Shaping an antibody against an EthD family reductase

The target is an EthD family reductase from Chloroflexota, possibly one domain of a larger protein. The site is a largely helical surface, with charged side chains around a hydrophobic patch where helices meet strands.

Target sequence: MTKFVVMFHHPQDTFIFENAYTDFLALVERMPDIERRQVVHLTGSPSGQAPFFRVMELYFKDHATMEKALLTPEGQEAGNELRRFGENGITMWYGDVYEDAGGSN

Starting antibody Fv: VH: QVQLVQSGAEVKKPGASVKLSCKASGYTLDLYLIHWVRQAPGQSLEWLGWISPYIGIKQYSQKFQDRVTITRDTSARTSYMELSSLRSGDTAVYFCARQDLIYFFNYLKYWGKGTLVTVSS VL: DIQMTQSPDSLAVSLGERATINCKSSQSLETSKSGDNNLAWYQQKPGQPPKVLIYWTSNRASGVPDRFSASGSGTDFTLTISSLQAADVAVYYCHQNTIYSLTFGQGTKVEIK

Predicted starting complex, target first:
């Protein structure tokens, strides 16, 4: 399992942000081969304000499936939409996912 | 930093083929495209195609699709471009260039120094 | 394929003066959802590979001086050098990239008058 993650920094104007985010989400919904999507709205951190505003996580079967999905017209269109947040408005990464059951006891 | 190291200059006769290499060094980022672009003396840039390094998805320019083959060796981080049925009009500097997909910037960020291919009778 | 046509083919400008390069595409570069333009500008000096100056129509790449600016939409785009320096003598290319088709303009040579 591989995931592609988009972390959104705190916006200057949440109304403008939510409009752009809604358009981005609509394009992501057209992308092929996404196993699962998660959206995390950060509520805080031990030091006070959370370091990001929102995180979207896109899960793929493997790295090859992720690469292929990103190269489709739908993947490219969704990715191009991210420019509305500015280069400094998002941080992106990907990685392998290793999942265990919940904690012991 | 990312560097693209290209193979040395080549001299070919009409009708031959040429195979050029482009090795990526530096980071191990897996989400990028390697493009091949040529430039004849005094002419504009012409795109030949790209290859994805992990699964080898390819896209070729319509103009060159019958003569160009782009391949890769993922473990060597190397892309190859072969152009067949050479003619004098194929004399050019052949560049490889990298587009990073992770930031969806539709521009060629890193370029090799280019390989001169001369086709003469 | 989308044709990219630059004007002028060459331009001679005095040091410190403004240089303006135009680029026109044969069809709109905007996407239906984002209003996105897949346009970039490259600078190429003799014996060197091209270097990106501008991406997404108007965004300067890292390390590019602020005397370089660009604008446009749809089919009409402009690169401007507000105060030409000796280091700006080069050929400039506009470029569109949908990843399914890439097309460069024919280039504009900028020289010192």

Numbering is sequential along each chain. Antibody residues are marked VH or VL, and unmarked residues belong to the target. Each candidate is compared with the parent, the best design so far. All structures and binding outcomes are computed estimates, and none has been measured.

Does swapping VH Ser52 to Thr, VH Tyr103 to Gln, VH Phe105 to Val and VL Tyr100 to Asn improve binding? In the parent, the serine hydrogen-bonds to Glu67, the VH tyrosine grazes Met92, the phenylalanine rests on Glu87, and the VL tyrosine meets Pro73 and hydrogen-bonds to Leu71's backbone. No, the prediction is a regression. The threonine trades its bond for packing on Leu71 and the other new residues disengage, losses that probably outweigh fresh contacts with Gln76 and Asn80.

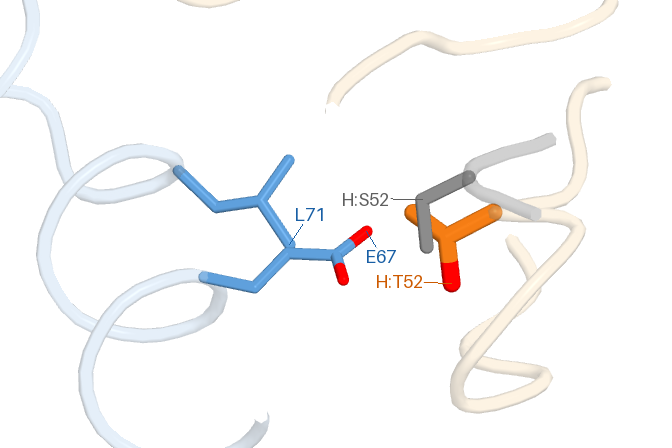
VH Ser52 to Thr beside Glu67 and Leu71, with the old side chain gray, the new one orange and target residues blue. These views use one predicted model apiece and draw its polar contacts as dashes; the text counts only contacts that most of the models share.

Say we swap VH Gly56 to Arg, VH Leu101 to Phe and VH Phe105 to Tyr. The glycine is clear of the target, the leucine lies against Leu71, and the phenylalanine against Glu87. Gain, loss or no real change? No real change is predicted. VH Phe101 adds Leu70, perhaps offsetting looser contact with Glu87 and Met92, while the arginine finds no partner.

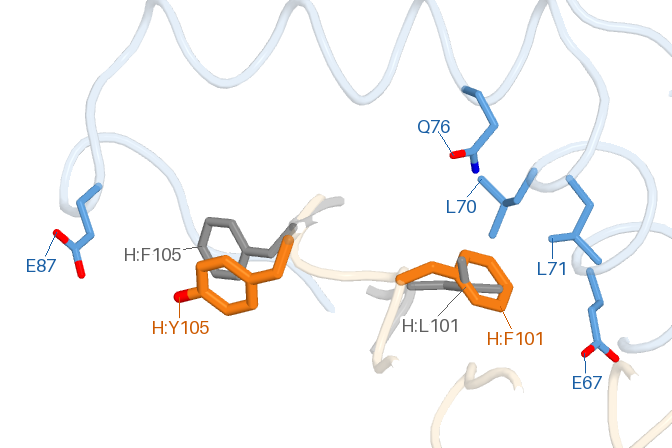
VH Leu101 to Phe and VH Phe105 to Tyr, with Leu70, Leu71 and Glu87.

We need a binder at least as good as the parent. Does swapping VH Leu29, which brushes Tyr94, to Ser and VH Tyr54, which covers His63 and Ala64, to Ser clear that bar? Yes, it roughly matches the parent's predicted binding. VH Ser54 hydrogen-bonds to Glu67, which may compensate for the missing ring.

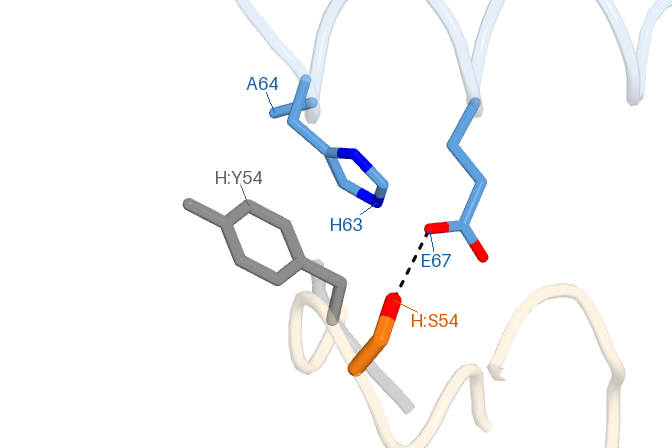
VH Tyr54 to Ser near His63, Ala64 and Glu67.

How does swapping VH Tyr103 to Asn, VL Gly35 to Trp and VL Tyr100 to Val alter recognition? The VH tyrosine skims Met92, the glycine has no partner, and the VL tyrosine holds Leu71 and Pro73. Modelled recognition worsens. The asparagine settles against Met92, but neither new VL residue engages. Losing the VL tyrosine's reach and hydrogen bond is a likely cost.

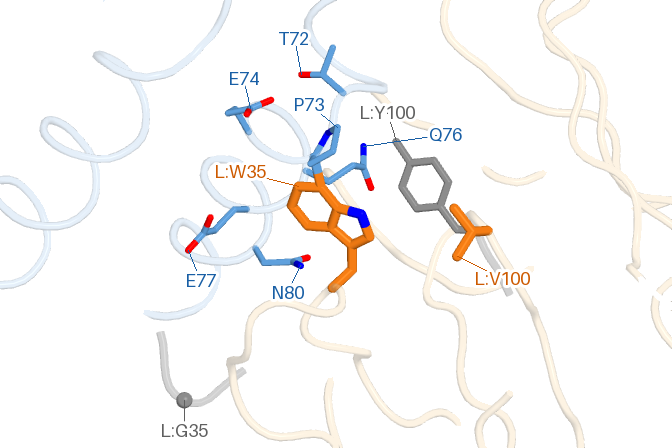
VL Gly35 to Trp and VL Tyr100 to Val near Pro73, Gln76 and Asn80, with the old binder laid onto the new pose.

Is swapping VH Ser52, bonded to Glu67, to His and VH Tyr103, at the edge of Met92, to Asp better, worse or a tie? Worse, by prediction. The histidine keeps the bond, but the antibody shifts: VH Leu31 leaves His63 and Met66, and VH Ile102 leaves Met92. The bulkier ring may not fit the serine's space, though the unpartnered aspartate could also contribute.

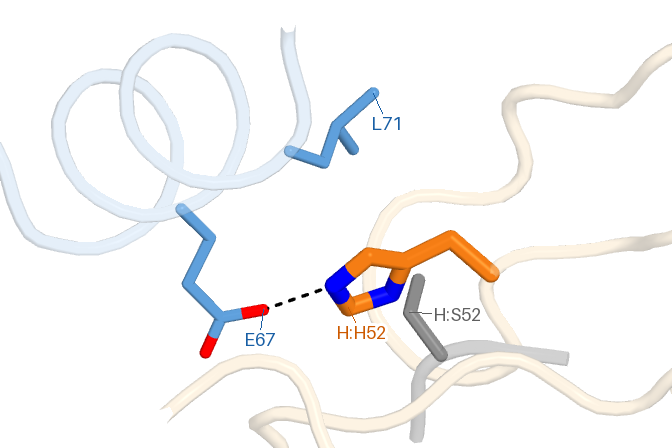
VH Ser52 to His beside Glu67 and Leu71.

Does swapping VH Leu31 to Ala, VH Ser52 to Asn, VH Leu101 to Ile and VH Tyr103 to Glu improve binding? The first leucine nestles among His63, Met66, Glu67 and Tyr94, while the others touch Glu67, Leu71 and, faintly, Met92, respectively. No, a large regression is predicted. No reliable binding arrangement emerges, so new contacts cannot be read. Shortening the well-surrounded VH Leu31 is one plausible cause.

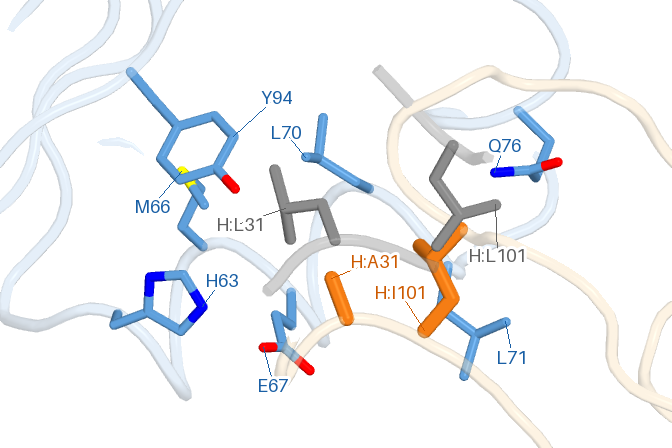
VH Leu31 to Ala and VH Leu101 to Ile, with His63, Met66, Leu71 and Tyr94.

Suppose we swap VH Ser52 to Arg, VH Tyr54 to Asp, VL Gly35 to Glu and VL Asp36 to Asn. The serine bonds to Glu67, the tyrosine covers His63 and Ala64, the glycine is free, and the aspartate brushes Arg83. Gain, loss or neither? A large predicted loss, with the antibody's placement uncertain. Arginine may be too bulky here despite its complementary charge, and the new aspartate may repel Glu67.

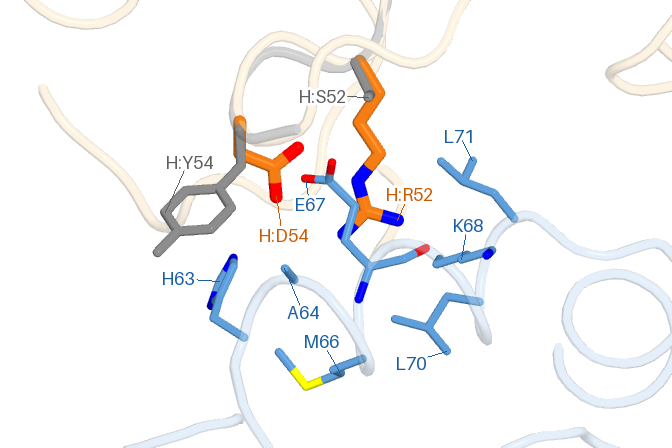
VH Ser52 to Arg and VH Tyr54 to Asp near His63, Ala64 and Glu67, with the candidate laid onto the parent's pose.

Can swapping VH Ile55 to Asn, VH Asn106 to His, VL Lys33 to Glu and VL Asp36 to Glu at least match the parent? The isoleucine lies across Ala64, Glu67 and Lys68. The asparagine grazes Gln76 and Asn80, the lysine Glu81, and the aspartate Arg83. No, its predicted binding falls short. VH Asn55 bonds to Glu67, VH His106 bonds to Gln76, and VL Glu36 leans on Arg83. These gains apparently cannot repay the lost hydrophobic packing and the like charge that VL Glu33 puts near Glu81.

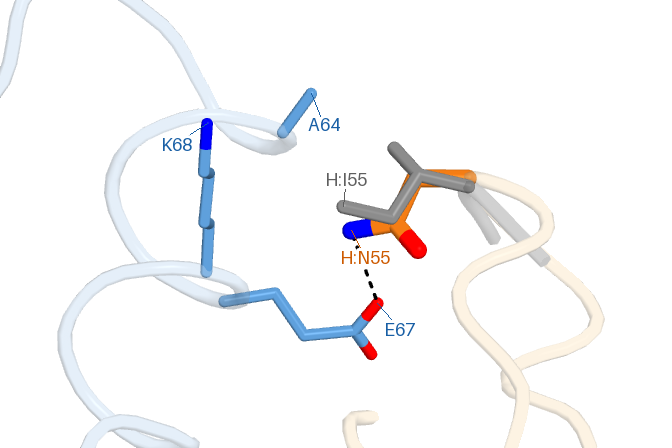
VH Ile55 to Asn against Ala64, Glu67 and Lys68.

What happens to recognition on swapping VH Asp30 to Asn, VH Leu31 to Thr and VL Tyr100 to Gly? The aspartate skirts His63, Glu67 and Tyr94, the leucine packs against those and Met66, and the tyrosine holds Leu71 and Pro73. Recognition is predicted to worsen. The threonine bonds to His63 but gives up the leucine's packing, and the glycine touches nothing. Stripping away these larger side chains probably loosens the fit.

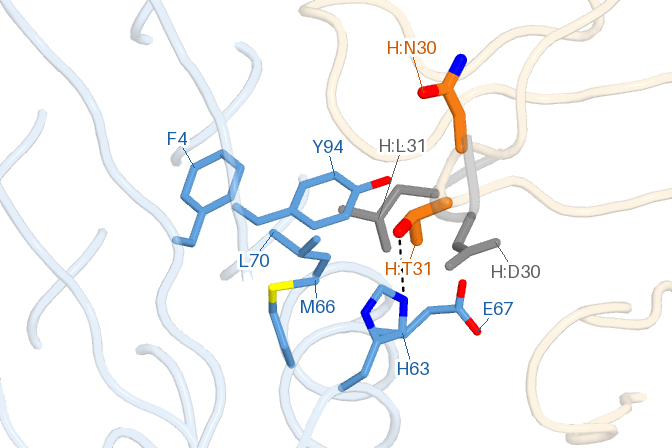
VH Leu31 to Thr and VH Asp30 to Asn near His63, Met66, Glu67 and Tyr94.

How would you tag swapping VH Leu33 to Phe, VH Ile102 to Phe and VH Tyr103 to Gly: better, worse or tie? The leucine meets Leu71, the isoleucine sits on Phe4, Met92 and Tyr94, and the tyrosine skims Met92. Better, as modelled. VH Phe33 stays on Leu71, while VH Phe102 reaches among Phe4, Leu70, Gly75, Ala78, Gly79, Leu82 and Met92. The ring seems to fill a hydrophobic pocket, perhaps helped by its flexible glycine neighbour, though no swap is tested alone. This candidate becomes the parent.

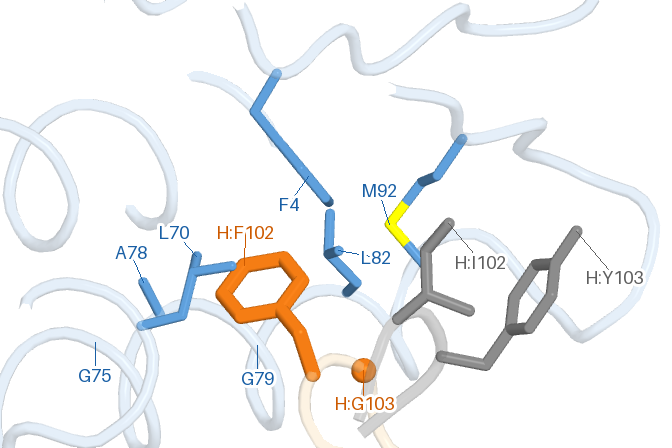
VH Ile102 to Phe and VH Tyr103 to Gly among Phe4, Leu70, Leu82 and Met92, with the old binder laid onto the new pose.

Is swapping VH Ile55 to Val, VH Phe104 to Pro, VL Ser34 to Ala and VL Thr57 to Ala an improvement? The isoleucine spans Ala64, Glu67 and Lys68, and the phenylalanine Asn80, Leu82, Arg83 and Glu87. The serine bonds to Arg83, and the threonine has no partner. Yes, an improvement is predicted. Valine preserves the isoleucine's contacts, proline keeps Leu82 and Arg83, and neither alanine engages. VL Lys33 gains a salt bridge to Glu81, and proline may stiffen CDR-H3 in a useful shape. These swaps carry forward.

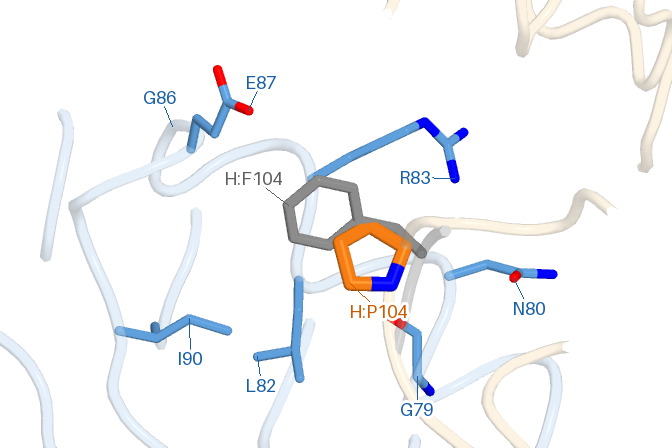
VH Phe104 to Pro beside Leu82, Arg83 and Glu87.

Say we swap VH Ser52 to Gly, VH Gly103 to Asp, VL Ile99 to Leu and VL Tyr100 to Glu. The serine bonds to Glu67, the glycine skims Gly79, Asn80 and Met92, the isoleucine meets Gln76, and the tyrosine now only brushes Leu71 and Pro73. Gain, loss or no real change? A large loss is predicted. Leucine keeps Gln76, but the Glu67 bond disappears, as does nearby packing on Ala64 and Leu71. Those losses, with acids that find no firm partner, are likely causes.

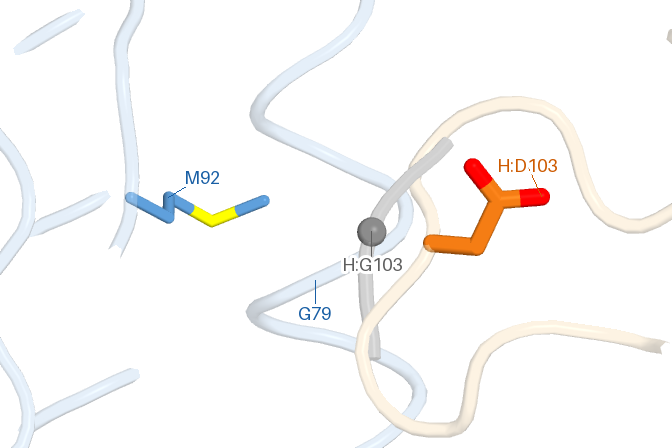
VH Gly103 to Asp near Gly79 and Met92.

Does swapping VH Asp30 to Gly, VH Val55 to Ile, VH Pro104 to Phe and VL Tyr100 to Phe hold the parent's level? The aspartate grazes Tyr94, the valine spans Ala64, Glu67 and Lys68, the proline meets Leu82 and Arg83, and the tyrosine brushes Leu71 and Pro73. No, it is predicted to fall far short. Isoleucine keeps the same contacts and VL Phe100 rests on Pro73, but VH Phe104 leaves Leu82 for Gly86, Glu87 and Ile90. VH Leu31 loses Phe4 and Met66, and the Glu81 salt bridge breaks. This fits a helpful role for proline without isolating it.

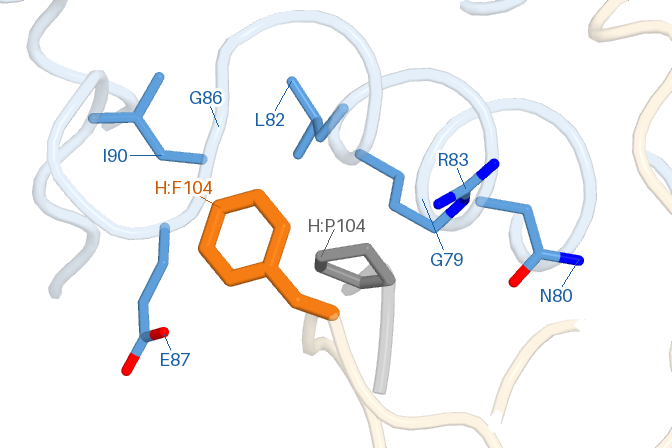
VH Pro104 to Phe near Leu82, Arg83, Gly86, Glu87 and Ile90.

How does swapping VH Phe105, which rests on Glu87, to Ala and VL Asp36, which forms a salt bridge with Arg83, to Trp alter recognition? Modelled recognition improves. Tryptophan lies against Arg83 and Arg84, and its broad ring suits arginine's flat, charged end. Alanine still touches Glu87 and may make room for VH Tyr107 and VH Lys109, which now form a hydrogen bond and a salt bridge with it. Both swaps join the parent.

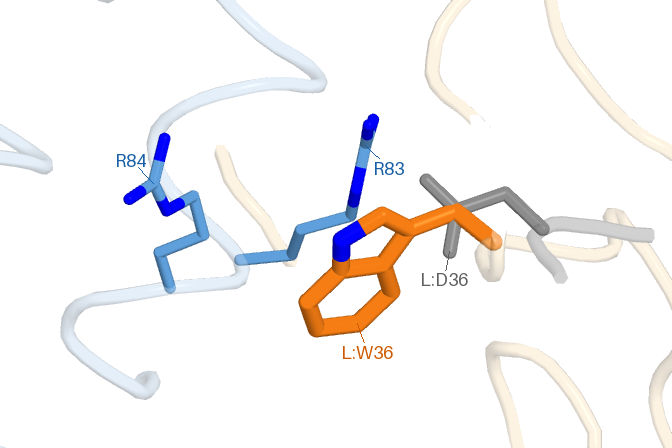
VL Asp36 to Trp beside Arg83 and Arg84.

Better, worse or tie for swapping VH Pro53 to Ile, VH Phe102 to Asn and VL Asn59 to Thr? The proline grazes Glu67, the phenylalanine fills the pocket around Phe4, Phe24 and Met92, and the asparagine brushes Arg83. Far worse, by prediction, with no dependable pose. A small polar residue in that oily pocket is the likeliest cause.

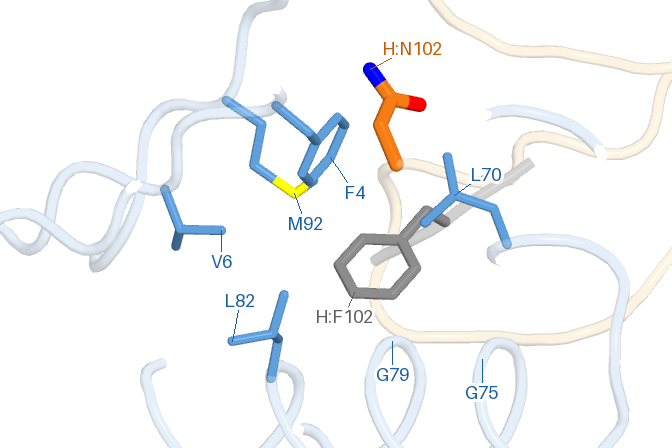
VH Phe102 to Asn among Phe4, Leu70, Leu82 and Met92.

Does swapping VH Ser52 to Asn, VH Tyr54 to Phe, VH Leu101 to His and VL Ser32 to Gly improve binding? The VH serine bonds to Glu67, the tyrosine covers His63 and Ala64, the leucine lies along Glu67, Leu70 and Leu71, and the VL serine skims Glu77. No, a large regression is predicted, and the pose is unresolved. Histidine may be too polar for the target's leucines, and asparagine may fit poorly beside Glu67.

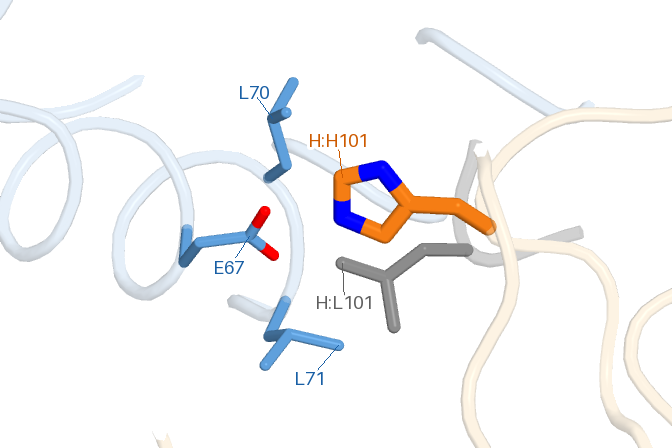
VH Leu101 to His near Glu67, Leu70 and Leu71.

Suppose we swap VH Leu29 to Ile, VL Thr31 to Ile and VL Lys33 to Ser. The leucine grazes Tyr94 and the threonine Arg83, while the lysine pairs with Asp23 and Glu81 despite nearby Arg84. Gain, loss or neither? A predicted loss. Neither new VL residue engages, and VH Tyr107 loses its bond to Glu87. The missing salt bridges probably matter most.

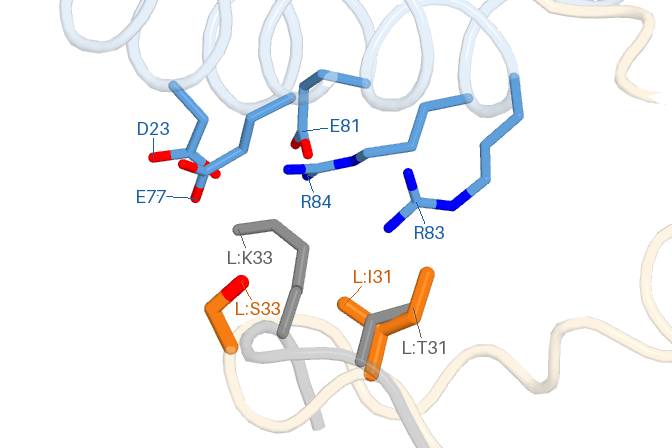
VL Lys33 to Ser and VL Thr31 to Ile near Asp23, Glu81, Arg83 and Arg84.

The best design therefore carries VH Phe33, VH Val55, VH Phe102, VH Gly103, VH Pro104, VH Ala105, VL Ala34, VL Trp36 and VL Ala57. Its interface is confidently modelled, and its predicted binding is far better than the starting antibody's.

Final sequence: VH: QVQLVQSGAEVKKPGASVKLSCKASGYTLDLYFIHWVRQAPGQSLEWLGWISPYVGIKQYSQKFQDRVTITRDTSARTSYMELSSLRSGDTAVYFCARQDLFGPANYLKYWGKGTLVTVSS VL: DIQMTQSPDSLAVSLGERATINCKSSQSLETSKAGWNNLAWYQQKPGQPPKVLIYWASNRASGVPDRFSASGSGTDFTLTISSLQAADVAVYYCHQNTIYSLTFGQGTKVEIK

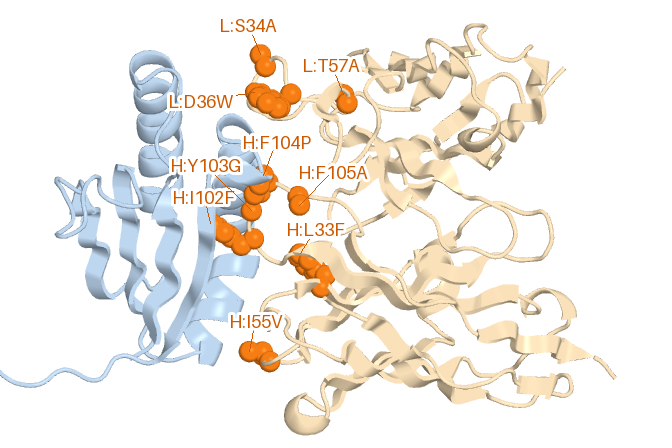
The final complex, with the target pale blue, the antibody pale orange and the side chains that differ from the start as orange spheres.

Although the swaps come in groups, the predictions favor a consistent picture. The pocket around Phe4, Leu70, Leu82 and Met92 wants an aromatic ring at VH position 102, followed by compact glycine, proline and alanine. The helix from His63 to Leu71 wants hydrophobic side chains at VH positions 31, 33, 55 and 101, with a small serine at VH position 52 bonding to Glu67. On the charged rim, VL Lys33 pairs with Asp23 and Glu81, VL Trp36 covers Arg83 and Arg84, and VH Tyr107, VH Lys109 and VL Tyr55 hold Glu87.

The predictions argue against polar replacements at those hydrophobic positions, acids at VH position 103 and removing the charge of VL Lys33. Every candidate that replaces VH Ser52 or VL Tyr100 also fares worse, so both are best kept, though neither is tested alone.